Engineer: The target is acyl-coenzyme A thioesterase THEM4: MLQIQHASSQEVCPSDIHPNCFACSTDNPIGLGLRFIPIAPRKVQATFYTRALFQGYSNRLHGGIISTLLDAAMTHCLFSQGVEALTAELKVRFLEPVELDKRVLLEAELISKRKGIYTLEAQITLEQKRLALATAKFLCPK

The starting nanobody, numbered sequentially along the chain: QVQLQESGGGLVQAGGSLRLSCAASGNTSSINLIGWYRQAPGKEREFVAAITRRLRIYYADSVKGRFTISRDNAKNTVYLQMNSLKPEDTAVYYCASGGGDYWGQGTQVTVSS

Co-folded model of the target and the binder:
């Protein structure tokens, strides 16, 4: 039981926190425009088109963009739970090149939650082949 | 220790409407997202709609414009208004909490042609 009778839990809508978020806000003119949906109770999914603007090496999506997609997926998985937490640790594994001009699938899943520490996993796939993976730990801000 | 209980399922003709309820009891202050998922015989469970305590709403593309999810936080109850029902909406409908810790037992919806 939350003994607090007032609405101190400022369960702020993600849009209030991320009005110009590079990854997800449609108000950011150079943003990624990601739209995540909760396809299962612990899992969110979005699609992303790998535009040439996001190129790193020739014909490959920039590794920084890959990391941003994975972090955004996990962050939004927490948003769907009503949790506003900050990335404390992000580990990314690049398995295969992510080519440009492809529509990839982003997924993130909540793996565990322990006393304000949330552990999540995310992946990027194309036609069910895993191209990149991430794990992260998130902490609730004070 | 949350219990979720669905109600409102039944038999309805195509084009008809049903309203499902998911009532939460127990330590409900810990529940934010409540979602509806459905499973037809021989098919995988699929997402239908979800709503958070702050009333952020998600719909599967297959139900947009026909189904409306809503929530009464004072009653700890989530509602799914299903209009313009089609035979392909026939399934057992489950409500579940975010995080997957709590599931209702399901309510049958059958849409006859």
């Amino acid at each position: 039981m939350l003994q607090i009778q007032h609405a101190s839990s400022q369960e702020v809508c993600p849009s209030d926190i991320h009005p110009n978020c590079f990854a997800c806000s449609t108000d950011n003119p150079i943003g990624l425009g990601l739209r995540f949906i909760p396809i299962a109770p612990r899992k969110v999914q979005a699609t992303f088109y790998t535009r040439a603007l996001f190129q790193g090496y020739s014909n490959r999506l920039h590794g920084g963009i890959i990391s941003t997609l994975l972090d955004a997926a996990m962050t939004h998985c927490l948003f769907s739970q009503g949790v506003e937490a900050l990335t404390a640790e992000l580990k990314v594994r690049f398995l295969e090149p992510v080519e440009l001009d492809k529509r990839v699938l982003l997924e993130a899943e909540l793996i565990s939650k322990r006393k304000g520490i949330y552990t999540l996993e995310a992946q990027i796939t194309l036609e069910q082949k895993r191209l990149a993976l991430a794990t992260a730990k998130f902490l609730c801000p004070k | 220790q949350v219990q979720l209980q669905e109600s409102g399922g039944g038999l309805v003709q195509a084009g008809g409407s049903l309203r499902l309820s998911c009532a939460a009891s127990g330590n409900t202050s810990s529940i934010n997202l409540i979602g509806w998922y459905r499973q037809a015989p021989g098919k995988e469970r699929e997402f239908v709609a979800a709503i958070t305590r702050r009333l952020r709403i998600y719909y599967a593309d297959s139900v947009k414009g026909r189904f409306t999810i809503s929530r009464d936080n004072a009653k700890n109850t989530v509602y799914l208004q299903m209009n313009s029902l089609k035979p392909e909406d026939t399934a057992v409908y489950y409500c579940a909490s975010g995080g997957g810790d709590y599931w209702g037992q399901g309510t049958q919806v059958t849409v006859s042609s």

Analyst: All structures and outcomes here are computed predictions, and none has been measured.

Engineer: What is the expected outcome of L55→P in the binder's CDR2?

Analyst: Probably improved binding, so this mutant becomes the running best. Neither residue holds a steady contact, but the binder repositions. Its T52 and R56 settle against target S80 and F79, and its R54 pairs with target E84, while its D101 loses target R42. Proline may help indirectly by restricting the loop's shape.

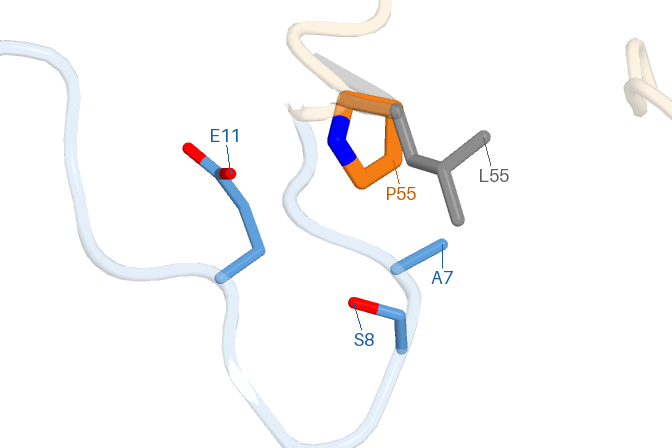
L55→P near target A7, S8 and E11, with the old side chain gray, the new one orange and target residues blue. Only one of the repeated predictions is pictured each time, with dashes for its possible hydrogen bonds; some don't hold up in repeat predictions, and the text doesn't count them.

Engineer: Is complex formation favoured or disfavoured by G98→T in CDR3?

Analyst: Disfavoured, the predictions say. Glycine only grazes target P41 and Q81, whereas threonine rests against Q81 and the pose moves. Its branched side chain may constrain the loop awkwardly.

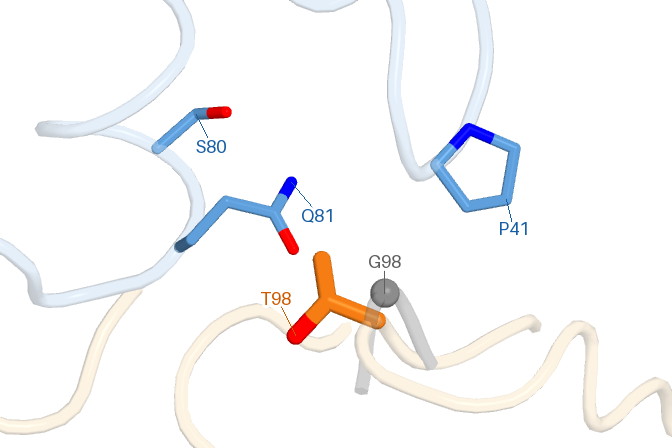
G98→T with target P41, S80 and Q81.

Engineer: What does R54→Y in CDR2 do to affinity?

Analyst: It lowers predicted affinity. Arginine forms salt bridges with target D16 and E84, while tyrosine just lies against target S15. Binder R56 also loses E84, though binder D101 regains target R42. This acidic patch seems to prefer a positive partner.

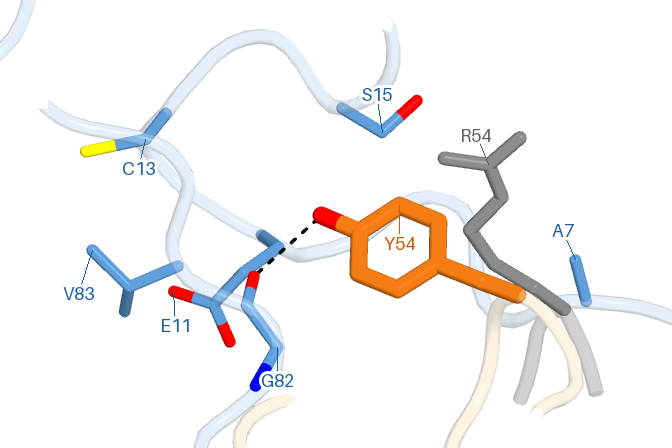
R54→Y with target residues including C13, S15 and G82.

Engineer: Is Y59→Q, also in CDR2, a neutral change?

Analyst: No, it's predicted to be detrimental. Both residues merely brush target I37, yet binder T52 loses target S80 and binder R56 loses target E84. The tyrosine may support the loop from behind.

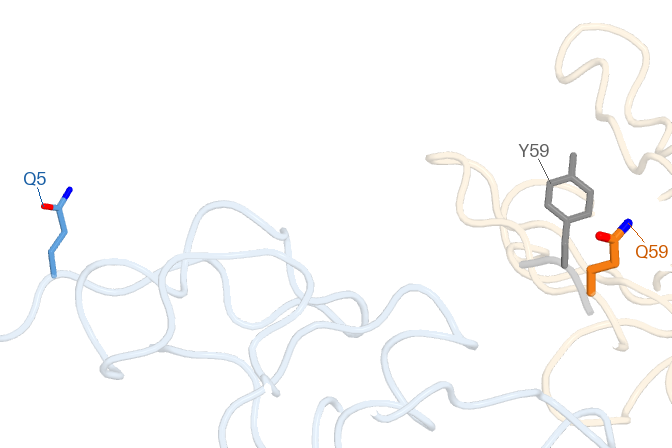
Y59→Q with target Q5.

Engineer: Does G98→M compromise binding relative to the running best?

Analyst: Yes, in the model it does. Methionine only skims target R42 and Q81. The binder moves, restoring its D101 bridge to R42 but breaking those from its R54 and R56 to target D16 and E84, respectively.

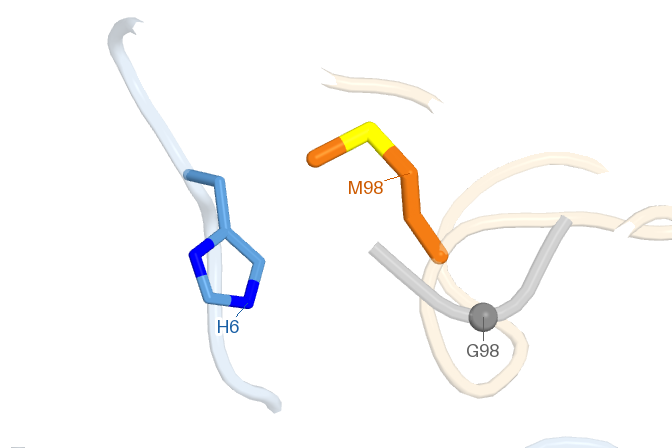
G98→M with target H6.

Engineer: In which direction does A96→V, at the base of CDR3, push binding?

Analyst: Downward, by prediction. Valine presses on target P41, which alanine hardly reaches, but the pose changes and binder N32, T52 and R56 lose target Q81, S80 and E84, respectively. Those losses apparently outweigh the local gain.

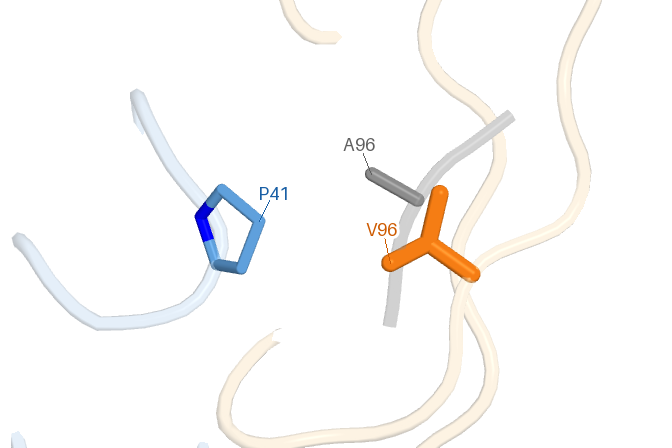
A96→V with target P41.

Engineer: What should we expect from R56→N in CDR2?

Analyst: Probably diminished binding. Arginine's long chain lies on target F79 while its charge pairs with target E84, and the short, neutral asparagine does neither. Binder R54 also loses both salt bridges, suggesting that R56 helps position its neighbours.

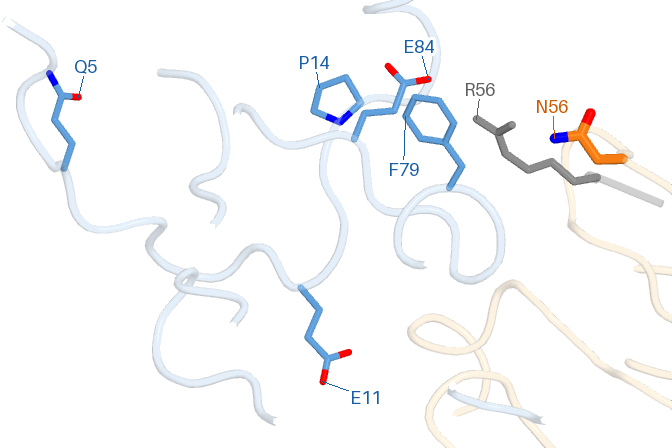
R56→N with target residues including P14, F79 and E84.

Engineer: Does L33→M in CDR1 favour or disfavour the complex?

Analyst: It's predicted to favour it, and this mutant is the new running best. Leucine sits against target P41, while methionine reaches target S80. A flexible, unbranched chain may fit this surface more comfortably.

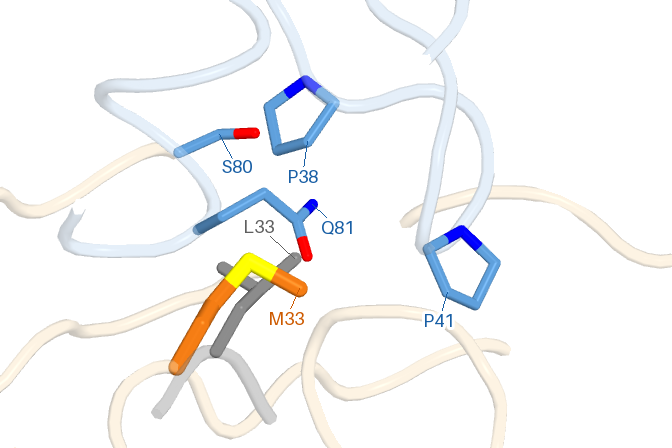
L33→M with target P38, P41, S80 and Q81.

Engineer: What do N32→S in CDR1 and G99→E in CDR3 together do to affinity?

Analyst: Nothing meaningful; predicted affinity holds steady, and we keep neither. Serine gives up asparagine's contact with target G82 but hydrogen-bonds to the backbone of target Q81. Glutamate loses glycine's backbone hydrogen bonds to target P41, R42 and Q81. Gains and losses may cancel, but I can't separate the replacements.

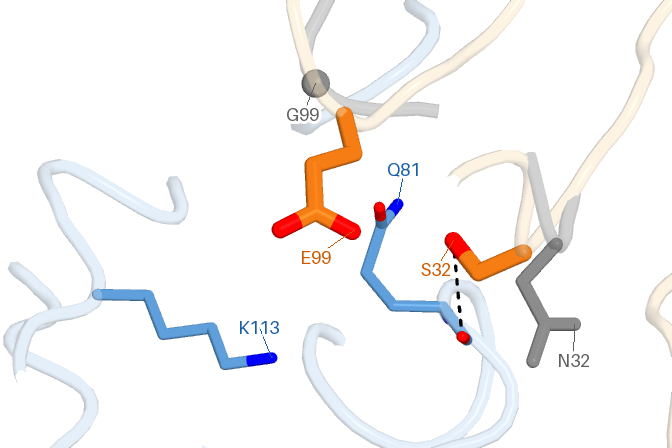
N32→S and G99→E with target Q81 and K113.

Engineer: Are R56→H and G98→Y neutral as a pair?

Analyst: No, they're predicted to be severely detrimental. No reliable pose emerges, so the new contacts are unknown. Losing arginine's hold on target F79 and E84 could matter, as could a bulky ring near target P41 and Q81.

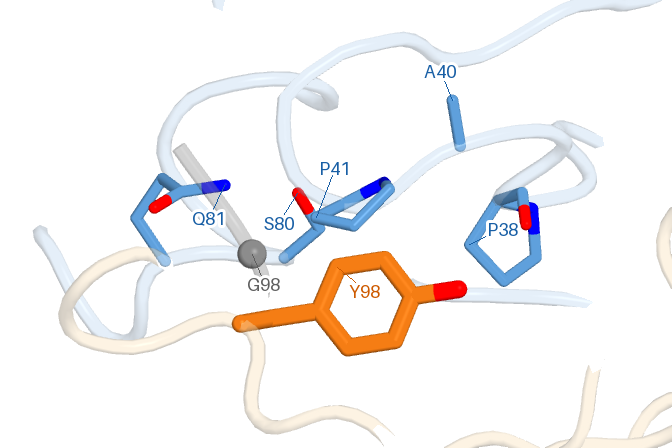
G98→Y with target residues including P41, S80 and Q81.

Engineer: Does A96→F compromise binding?

Analyst: No, it roughly matches the running best in the predictions, and isn't carried forward. The ring leans on target P41, binder M33 moves from target S80 to Q81, and binder D101 regains target R42. Size alone therefore can't explain valine's result.

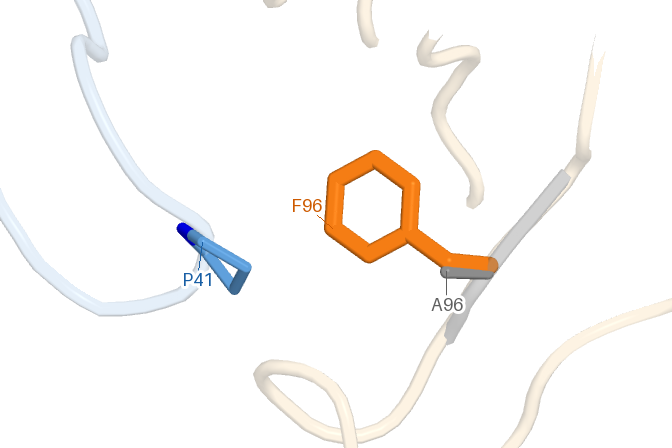
A96→F with target P41.

Engineer: Which way does G98→R push binding?

Analyst: Sharply downward, according to the model. Arginine scarcely meets target Q81, binder N32 loses that residue, and binder G99 loses its backbone hydrogen bond with target P41. A positive charge may also be unwelcome near target R42 and K113.

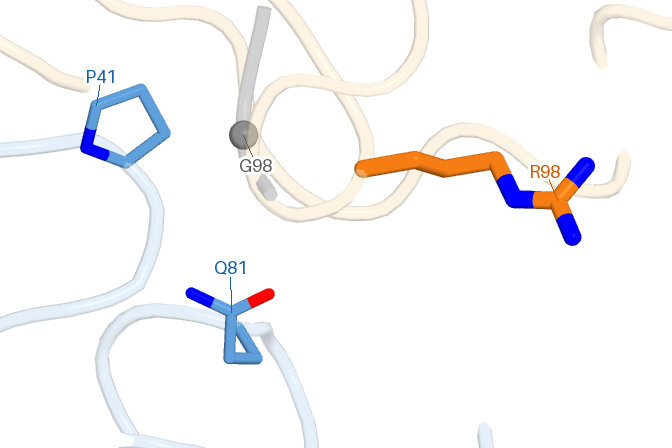
G98→R with target P41 and Q81.

Engineer: What is the expected outcome of M33→F with I57→T in CDR2?

Analyst: Probably weaker binding. Phenylalanine covers target P38 and P41 as well as S80, but the binder shifts and its G99 loses the backbone bond with P41. Neither residue at 57 makes steady contact, though either replacement could be responsible.

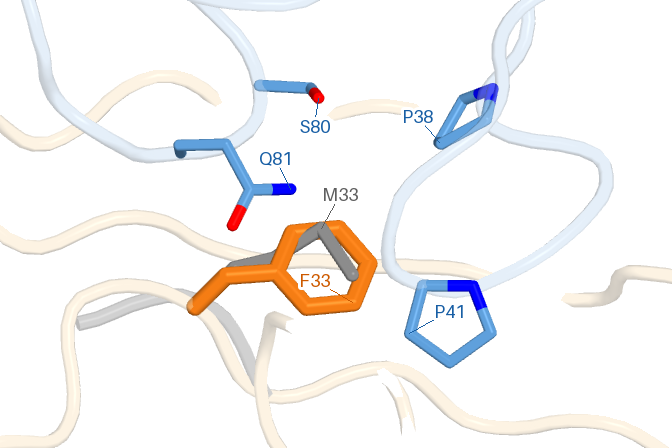
M33→F with target P38, P41, S80 and Q81.

Engineer: Is complex formation favoured or disfavoured by G98→D?

Analyst: Favoured in the predictions, making this the running best. Where glycine only grazed the target, aspartate's backbone hydrogen-bonds to target K113. In the adjusted pose, binder D101 bridges to target R42 and K113, and binder M33 moves to target Q81. A short acidic residue plausibly suits this basic patch.

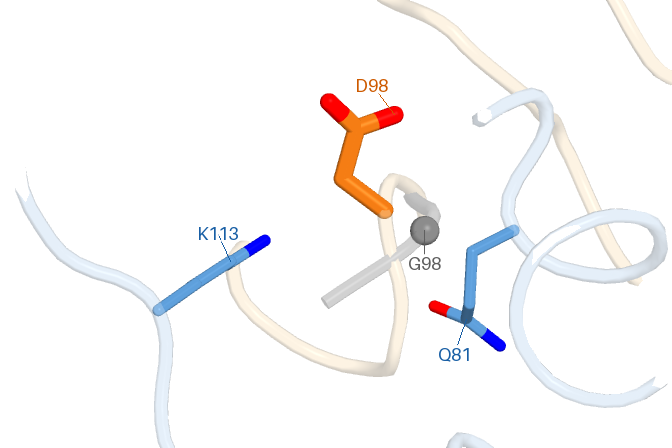
G98→D with target Q81 and K113.

Engineer: What does Y58→F in CDR2 do to affinity?

Analyst: Predicted affinity falls steeply, and the mutant has no dependable pose. Tyrosine rests on target P38 and S80. Only its hydroxyl is removed, so that group seems important, but the contacts don't show why.

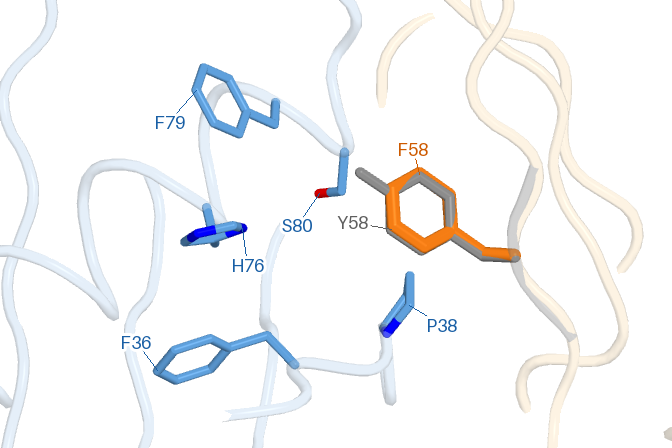
Y58→F with target F36, P38, H76, F79 and S80.

Engineer: Is combining R56→S with G99→D neutral?

Analyst: No, it's computed to be highly detrimental. Serine loses arginine's contacts with target F79 and E84, and aspartate loses glycine's backbone bonds to target R42 and Q81. Binder D98 also releases target K113. Either replacement could account for the drop.

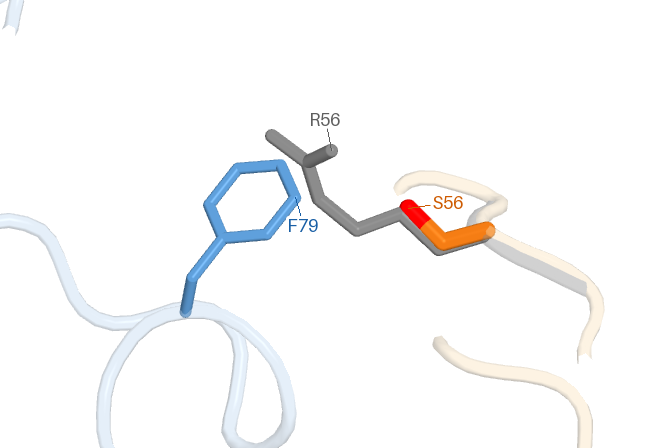
R56→S with target F79.

Engineer: Does P55→K compromise binding?

Analyst: Yes, heavily, by prediction. Proline just brushes target C13 and lysine has no steady partner, yet binder T52 and R56 slip off target G82 and F79. That fits the idea that proline works through loop shape.

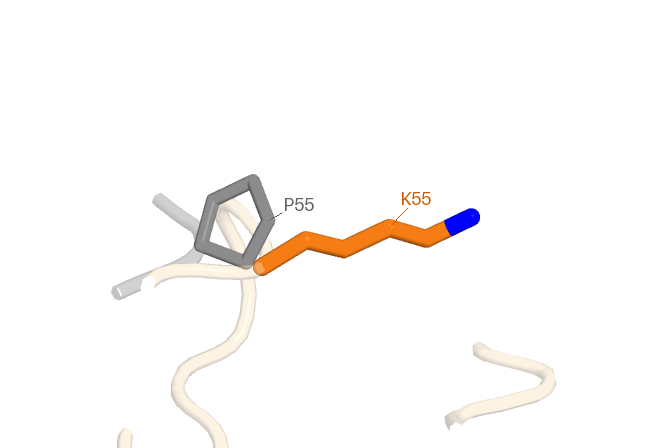
P55→K, with no target residue close enough to be drawn.

Engineer: Where do R53→W in CDR2 and G99→F push binding?

Analyst: Upward in the model, and both are kept. Phenylalanine preserves glycine's backbone bonds to target R42 and Q81 and nestles among target L78, V83, L110 and Y118, also touching R42, Q81 and K113. Binder D98 trades its backbone bond to K113 for a salt bridge, while binder R56 loses target E84. Neither residue at 53 has a steady contact, so filling that largely hydrophobic pocket is the likelier cause, though no mutant isolates it.

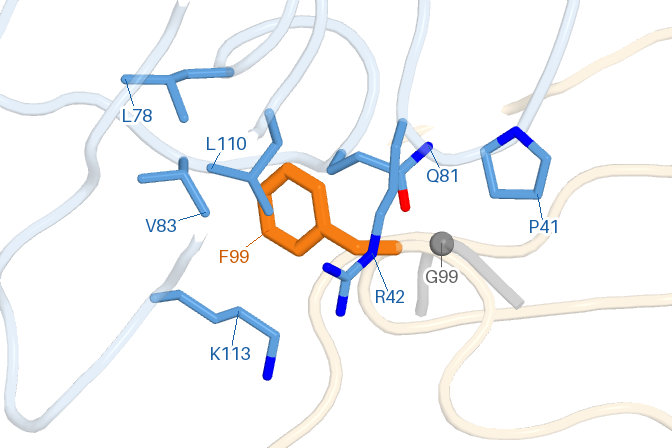
G99→F with target residues including R42, L78, V83, L110 and K113.

Engineer: Which design is best overall?

Analyst: That last mutant, predicted to bind far better than the start, with a confidently modelled interface. It carries L33→M, R53→W, L55→P, G98→D and G99→F: QVQLQESGGGLVQAGGSLRLSCAASGNTSSINMIGWYRQAPGKEREFVAAITWRPRIYYADSVKGRFTISRDNAKNTVYLQMNSLKPEDTAVYYCASDFGDYWGQGTQVTVSS

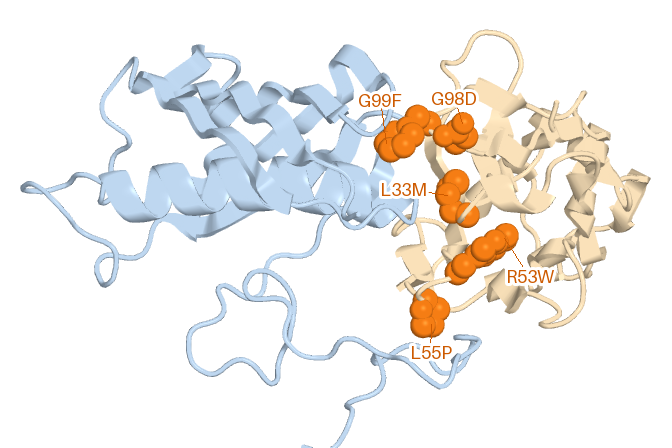
The final complex, with the target pale blue, the binder pale orange and the changed side chains as orange spheres.

Engineer: What does this target want from a binder?

Analyst: In CDR3, the predictions favour acidic residues at 98 and 101 facing target K113 and R42, and probably an aromatic ring at 99 in the pocket around target L78, V83, L110 and Y118. In CDR2, they favour arginines at 54 and 56 near target E84 and F79, proline at 55, and tyrosines at 58 and 59. Binder M33 suits the surface around target S80 and Q81, while the framework aromatics Y37, F47 and W103 cover the target stretch from I37 to P41.

They disfavour positive or larger neutral side chains at 98, valine at 96, replacing the arginine at 54 or 56 or the proline at 55, and removing the hydroxyl at 58. Extra local contact tends not to help when it costs backbone hydrogen bonds or CDR2's hold on the target.